Variants of an antibody Fv against a lipoate-protein ligase

The target was lipoate-protein ligase from Desulfurococcus.

Target sequence: MRFVKTVRGEKTVEIEVEVSDCRIKRVVFSGDFFAYPDDVVEKLEEALKDCGSDECVGEAFKEARKALLIGVEWDVLENEVRNALKTLCSSSPAED

Starting Fv, numbered sequentially along each chain: VH: EVQLVQSGAEVKKPGASVKVSCKASGYTFTRYWLHWVRQAPGQGLEWIGGIDPAIGTTKYRQKFQGRVTMTADTSTSTVYMELSSLRSEDTAVYYCARFGGPPPTRYTDDYNDVWGQGTLVTVSS VL: DVQVTQSPSSLSASVGDRVTITCRSSQSFLGDVVIHSISWYLHKPGKAPQLLIYEVSKRASGVPDRFSGSGSGTDFTLTISSLQPEDFATYYCMQEGARSRTFGQGTKVEIK

Structure prediction before any mutation:
Amino acid sequence: MRFVKTVRGEKTVEIEVEVSDCRIKRVVFSGDFFAYPDDVVEKLEEALKDCGSDECVGEAFKEARKALLIGVEWDVLENEVRNALKTLCSSSPAED
Amino acid sequence: EVQLVQSGAEVKKPGASVKVSCKASGYTFTRYWLHWVRQAPGQGLEWIGGIDPAIGTTKYRQKFQGRVTMTADTSTSTVYMELSSLRSEDTAVYYCARFGGPPPTRYTDDYNDVWGQGTLVTVSS
Amino acid sequence: DVQVTQSPSSLSASVGDRVTITCRSSQSFLGDVVIHSISWYLHKPGKAPQLLIYEVSKRASGVPDRFSGSGSGTDFTLTISSLQPEDFATYYCMQEGARSRTFGQGTKVEIK
């Protein structure tokens, strides 16, 4: 299942989260933000793979938060990833 | 190479239980759920349930709740499915499966399933 | 319980025909932010199911481009643009939940 959300603030950021079996399979952050070092967002996206808990998400962002981010806040990105995981994992229909 | 290898065919009487194994190799066993799917003769594919081998959490289709138990042994990278109170309609080929490929790299997106070879379980009086 | 219904249950076709199979889910997340994962499988007797399409429209590795998927909401379609001899099989849609999977009842594609 996928979660796609556009965050509109100083800059527009699109967040796509793919979840299968309550684990993150892919996260993509795209939009008008700036990050330095220039690979920090890619490293964050890789670190989020296979996360199935808020603790795992928090640990992935802990390293990324050392970097410069302009146009969006780290807290906003982390909260949306946590919300995506919660939404796709706890809002499952009455599945058999 | 990524593989799921299942135990051999079984013949059971009604009321008995069967335990089918699925041994995983070629990937990190605890990173993926393993699922069980069956096909009875002349019928479609039917999902039975799945297990998270990292923590032993299971999800079963409601139809099988109370008759199916899934367990994982991380030391052998093996998942087991036990189906109890067998009936003739439980005669089927049982597959284990890992849905979805390994997480894609930034340079490759190689998405594919891995399926076991299937295990025929025959329930006859 | 999530239910997934395929149509038709069977069809007869010739090599070169365009084939369309429909899948309807009884439940979906219809919000602005959640998109269902629908997959399509090919299954032949004596073989494990083969993944064709994942995430509604994405082809699995090695799947020919004559296979395409589309749809949204509760209605999804598999299209085979030009049927080949190896495509005579039973096709299943599958809806992925958080931890569960639900297969449609299948569509048998037979030689006319």

All structures and effects described here were computed, and none was determined by experiment.

1. In this binder, glycine in place of light-chain Ile35 was predicted to reduce binding. This CDR-L1 isoleucine had lain against target Arg2, their backbones joined by a hydrogen bond. The variant could not be placed reliably on the target. Glycine probably cost the side-chain packing and loosened the paired backbone, and the starting Fv remained the working design.

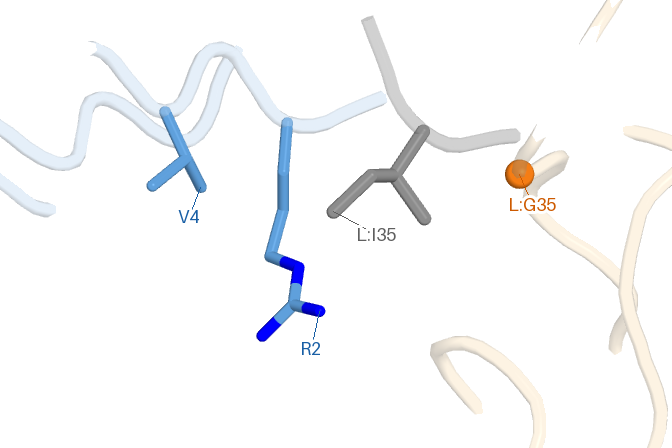
Light-chain Ile35 (gray) and its glycine replacement (orange), overlaid on the earlier pose, with target Arg2 and Val4 (blue). In every panel, a dashed line is a polar contact in that particular model; only those that persist from model to model count as bonds in the text.

2. The variant with glycine in place of both light-chain Ser37 and Glu55, and lysine in place of light-chain Arg101, was predicted to leave the Fv far less able to bind. Arg101, in CDR-L3, had hydrogen-bonded to target Ser20 and formed a salt bridge with target Asp21, while Glu55, in CDR-L2, had rested on target Arg2 and Glu18. No dependable pose emerged. Lysine kept the charge but lacked arginine's broad hydrogen-bonding group, although either glycine could also have been responsible.

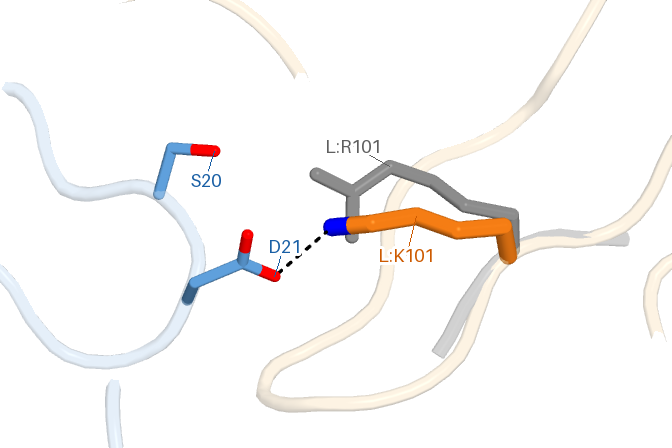
Lysine in place of light-chain Arg101, with target Ser20 and Asp21.

3. For the variant with isoleucine in place of light-chain Ser37 and lysine in place of light-chain Glu96, predicted affinity fell steeply relative to the working design. Ser37 had only grazed target Met1, whereas Glu96, in CDR-L3, had hydrogen-bonded to target Ser20 near the like charge of Asp21. Any relief of that repulsion was apparently outweighed, but the complex was too uncertain to show how.

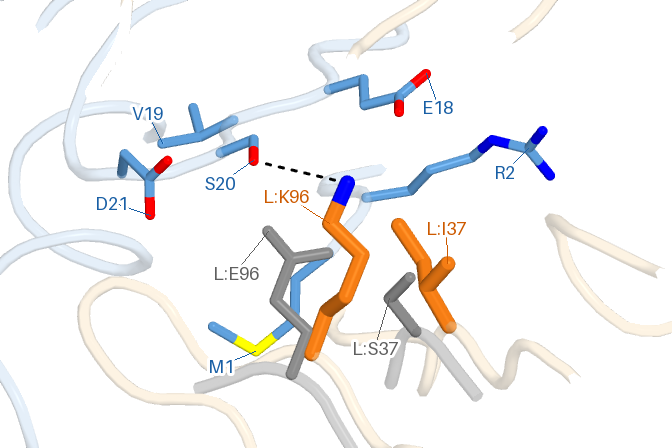
Light-chain Lys96 and Ile37 replacements, with target Met1, Ser20 and Asp21.

4. Introducing lysine in place of heavy-chain Arg31 kept the predicted affinity about the same. Both side chains reached from CDR-H1 to form a salt bridge with target Asp50, and lysine also packed against it. Either positive group seemed to serve, and the working design kept arginine.

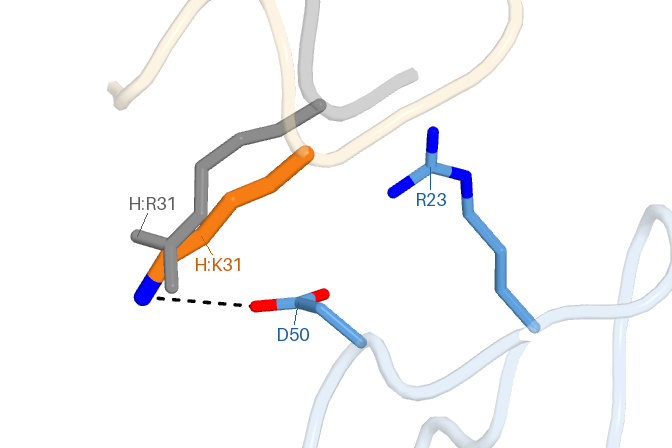
Lysine in place of heavy-chain Arg31, with target Arg23 and Asp50.

5. In the light chain, tyrosine in place of Phe29, serine in place of Val33 and tyrosine in place of Arg101 greatly reduced predicted binding. Phe29 had made no lasting contact, but Val33 had touched target Phe3 and paired with the backbone of target Val4. The variant's binding mode was unresolved. Loss of the Arg101 charge facing target Asp21 was one plausible cause.

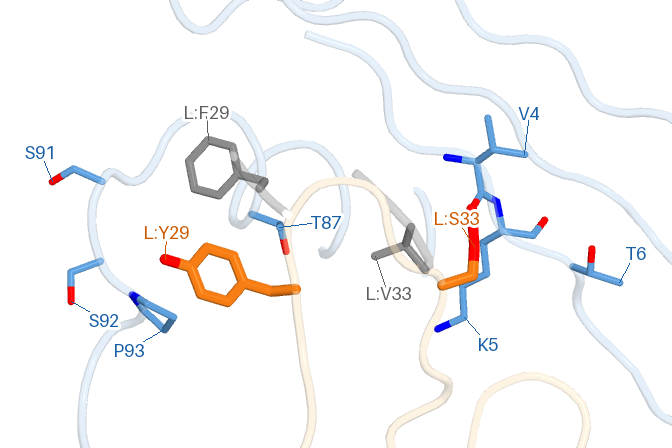
Light-chain Ser33 and Tyr29 replacements, with target Val4, Lys5, Thr87 and Pro93.

6. The variant with proline in place of heavy-chain Asp52, methionine in place of light-chain Asp32 and tyrosine in place of light-chain Arg99 was expected to be much less able to bind. Asp52, in CDR-H2, had formed a salt bridge with target Arg23, Arg99 had leaned on target Cys22, and Asp32 had just reached target Val4. Proline could not supply that salt bridge, though without a trustworthy pose the cause stayed open.

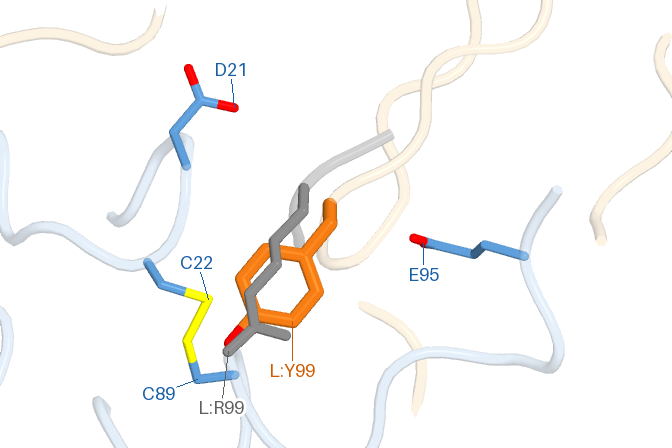
Tyrosine in place of light-chain Arg99, overlaid on the earlier pose, with target Asp21, Cys22, Cys89 and Glu95.

7. With leucine in place of light-chain Ile35 and arginine in place of light-chain Ser37, computed affinity fell far below that of the working design. The original residues had faced target Arg2 and Met1, respectively, and the new contacts could not be assigned. A bulky cation may have been unwelcome near target Arg2, or leucine may have supported the backbone pairing less well than the beta-branched isoleucine.

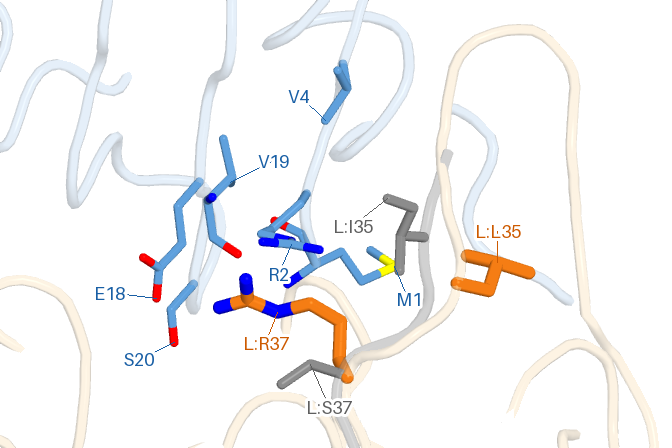
Light-chain Leu35 and Arg37 replacements, overlaid on the earlier pose, with target Met1, Arg2, Val4 and Glu18.

8. Introducing asparagine in place of heavy-chain Thr105 and phenylalanine in place of light-chain Arg101 lowered the modelled affinity. Thr105, in CDR-H3, had held no steady contact, so suspicion fell on phenylalanine, which could offer neither a hydrogen bond to target Ser20 nor a charge to target Asp21. No reliable structure was available to check this inference.

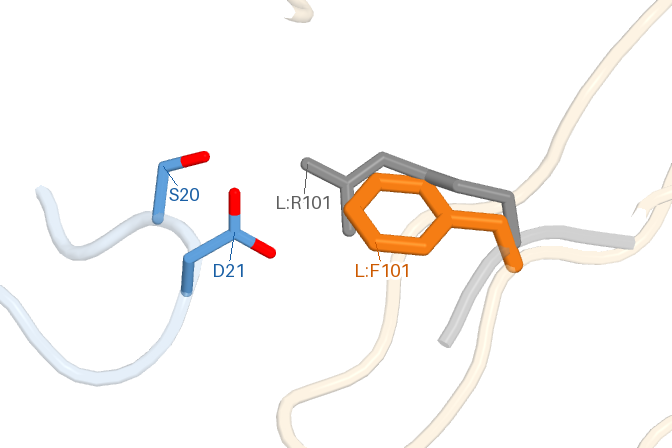
Phenylalanine in place of light-chain Arg101, overlaid on the earlier pose, with target Ser20 and Asp21.

9. In this binder, asparagine in place of light-chain Val33 was predicted to boost binding greatly. Asparagine kept the backbone hydrogen bond with target Val4 and spread its packing from target Phe3 alone to Phe3, Val4 and Lys5. Light-chain Ile35 also gained contact with target Val4, and light-chain Val2 with target Ala94. A small amide probably suited the polar backbone along this strand better than valine had. The variant became the working design.

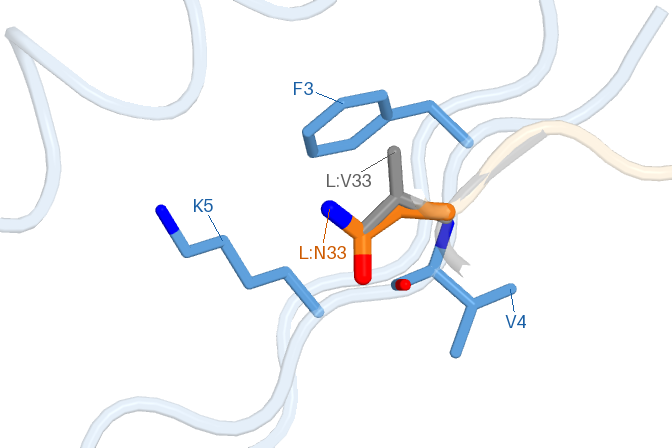
Asparagine in place of light-chain Val33, with target Phe3, Val4 and Lys5.

10. The light-chain variant with leucine in place of Val34, glutamine in place of Glu96 and phenylalanine in place of Ser100 was predicted to leave the Fv far less able to bind. Val34 had sat against target Leu88, Glu96 had hydrogen-bonded to target Ser20, and Ser100 had skimmed the target's C-terminal tail. Added bulk at positions 34 and 100 may have crowded the interface, but the model settled on no clear arrangement.

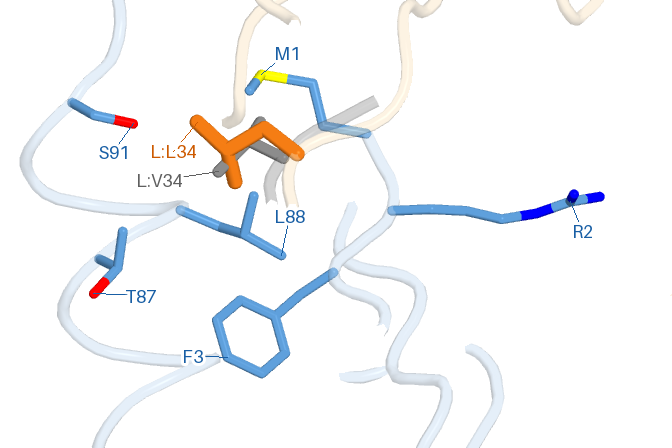
Leucine in place of light-chain Val34, with target Phe3, Thr87 and Leu88.

11. For the variant with tryptophan in place of heavy-chain Arg31 and glutamate in place of heavy-chain Asp52, predicted affinity fell sharply. The original pair had made salt bridges with target Asp50 and Arg23, respectively. Tryptophan removed one charge and the longer glutamate may have misplaced the other, although the resulting pose was uncertain.

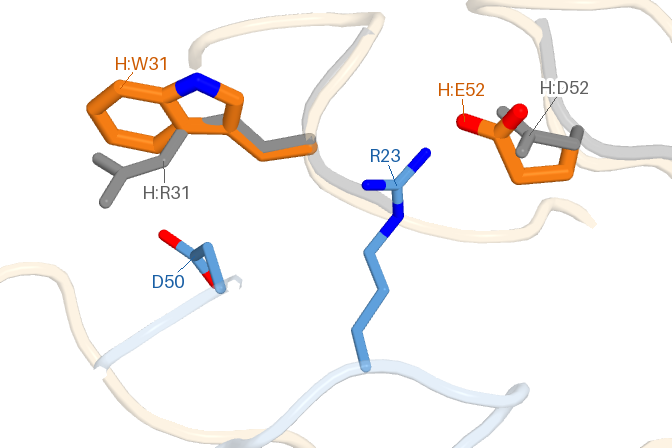
Heavy-chain Trp31 and Glu52 replacements, overlaid on the earlier pose, with target Arg23 and Asp50.

12. Introducing asparagine in place of both heavy-chain Trp33 and Ile55 raised the predicted affinity. Trp33, in CDR-H1, had packed against target Asp21 and hydrogen-bonded to its backbone. Its replacement kept the packing and bonded to target Arg23 instead, while position 55, in CDR-H2, had no stable contact before or after. Light-chain Glu55 and Glu96 gained contacts with target Arg2 and Met1, respectively, as some other light-chain packing was lost. Neither replacement could be credited alone, and both entered the working design.

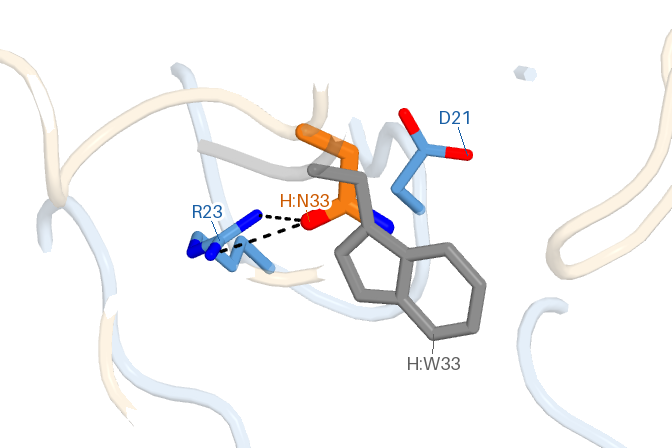
Asparagine in place of heavy-chain Trp33, with target Asp21 and Arg23.

13. In this binder, isoleucine in place of light-chain Gly97 markedly reduced computed binding. The CDR-L3 glycine had lightly touched target Met1 and Glu95, whereas isoleucine packed against target Ser91. Neighboring light-chain Glu96 shifted its hydrogen bond from the backbone of target Met1 to that of Asp21, and light-chain Glu55 lost its packing on target Arg2. The loop seemed unable to accept a branched side chain without a costly rearrangement.

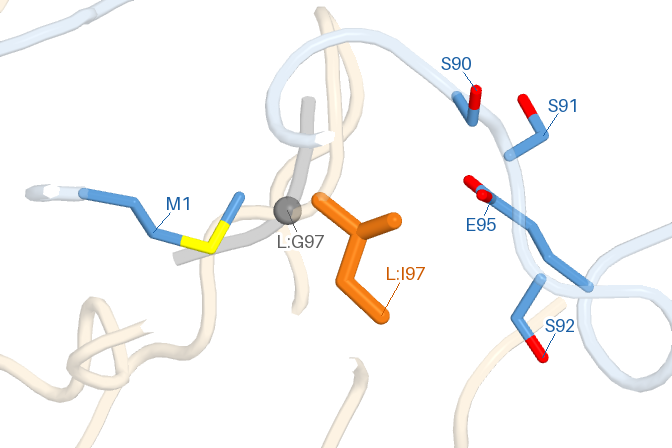
Isoleucine in place of light-chain Gly97, with target Met1, Ser91 and Glu95.

14. The variant with aspartate in place of heavy-chain Tyr111, glycine in place of light-chain Leu30 and alanine in place of light-chain Val34 was expected to be far less able to bind. Tyr111 had brushed target Glu18, Leu30 had brushed target Met1 and Thr87, and Val34 had packed against target Leu88. No credible pose resulted. Both an acid near target Glu18 and the loss of hydrophobic surface from CDR-L1 could have contributed.

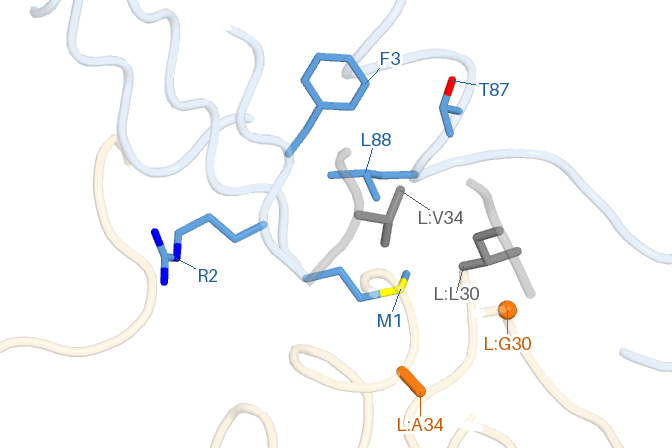
Light-chain Ala34 and Gly30 replacements, overlaid on the earlier pose, with target Met1, Thr87 and Leu88.

15. With tryptophan in place of heavy-chain Asn33, glutamate in place of heavy-chain Thr57 and isoleucine in place of light-chain Val56, predicted affinity stayed roughly level. Tryptophan still covered target Asp21 but lacked the hydrogen bond to target Arg23. Glu57 found no steady partner, and Ile56 scarcely reached target Arg2. Light-chain gains at target Arg2 and Glu18 may have offset heavy-chain losses at target Lys25. The working design was left unchanged.

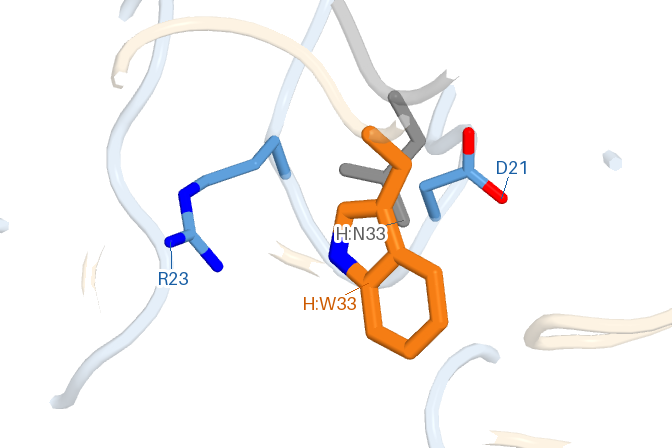
Tryptophan in place of heavy-chain Asn33, with target Asp21 and Arg23.

16. Introducing tryptophan in place of heavy-chain Asn33, proline in place of light-chain His36 and isoleucine in place of light-chain Val56 raised the predicted affinity. Tryptophan again met target Asp21 without bonding to Arg23, and Ile56 made no persistent contact. Pro36 grazed target Met1, whereas histidine had lacked a steady partner. Heavy-chain Arg106 gained packing on target Glu42, and light-chain Ile35 on target Val4. Proline may have stiffened CDR-L1 in a useful shape, but variant 15 also differed at heavy-chain position 57, so its effect was not isolated. All three replacements were carried forward.

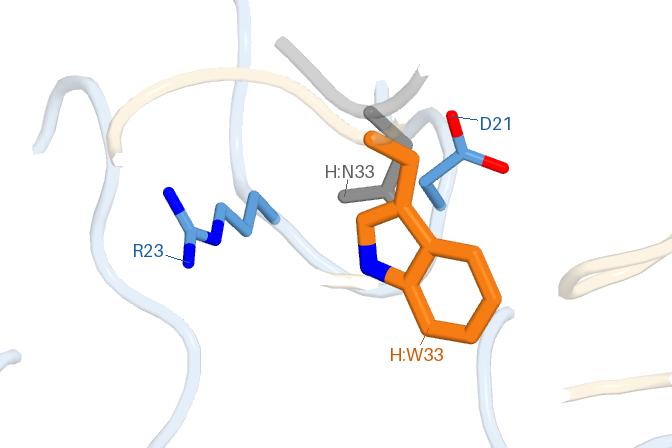
Tryptophan in place of heavy-chain Asn33, shown beside target Asp21 and Arg23.

Variant 16 was the best design overall and ranked far above the start in the predictions. It differed from the starting Fv by heavy-chain Asn55 and light-chain Asn33, Pro36 and Ile56.

Final sequence: VH: EVQLVQSGAEVKKPGASVKVSCKASGYTFTRYWLHWVRQAPGQGLEWIGGIDPANGTTKYRQKFQGRVTMTADTSTSTVYMELSSLRSEDTAVYYCARFGGPPPTRYTDDYNDVWGQGTLVTVSS VL: DVQVTQSPSSLSASVGDRVTITCRSSQSFLGDNVIPSISWYLHKPGKAPQLLIYEISKRASGVPDRFSGSGSGTDFTLTISSLQPEDFATYYCMQEGARSRTFGQGTKVEIK

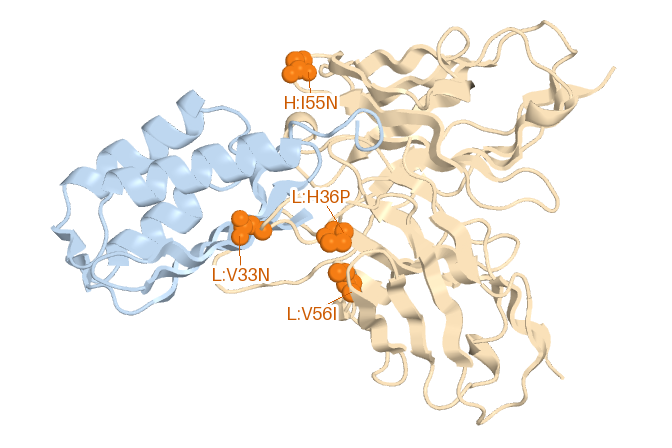
The final complex, with the target pale blue, the binder pale orange and side chains that differ from the start as orange spheres.

The predictions favored a CDR-L1 that paired its backbone with the target's first strand at Arg2 and Val4. On the light chain, this meant asparagine at 33, the clearest single gain, isoleucine at 35, and a compact hydrophobic valine at 34 against target Leu88. Around target Ser20 and Asp21, the favored designs kept light-chain Glu96 for hydrogen bonding, Arg101 for charge and Gly97, apparently for its small size.

On the heavy chain, the predictions favored complementary charges: arginine or lysine at 31 for target Asp50, and aspartate at 52 for target Arg23. In the final model, heavy-chain His35 also hydrogen-bonded to target Asp21, and heavy-chain Arg106 formed salt bridges with target Glu42 and Glu45. Heavy-chain position 33 accommodated tryptophan or asparagine.

The replacements most clearly disfavored were glycine at light-chain 35 and isoleucine at light-chain 97. Every variant that altered light-chain Val34, Ser37, Glu96 or Arg101, or heavy-chain Asp52, was also predicted to bind less well, though each carried other replacements that may have shared the cost.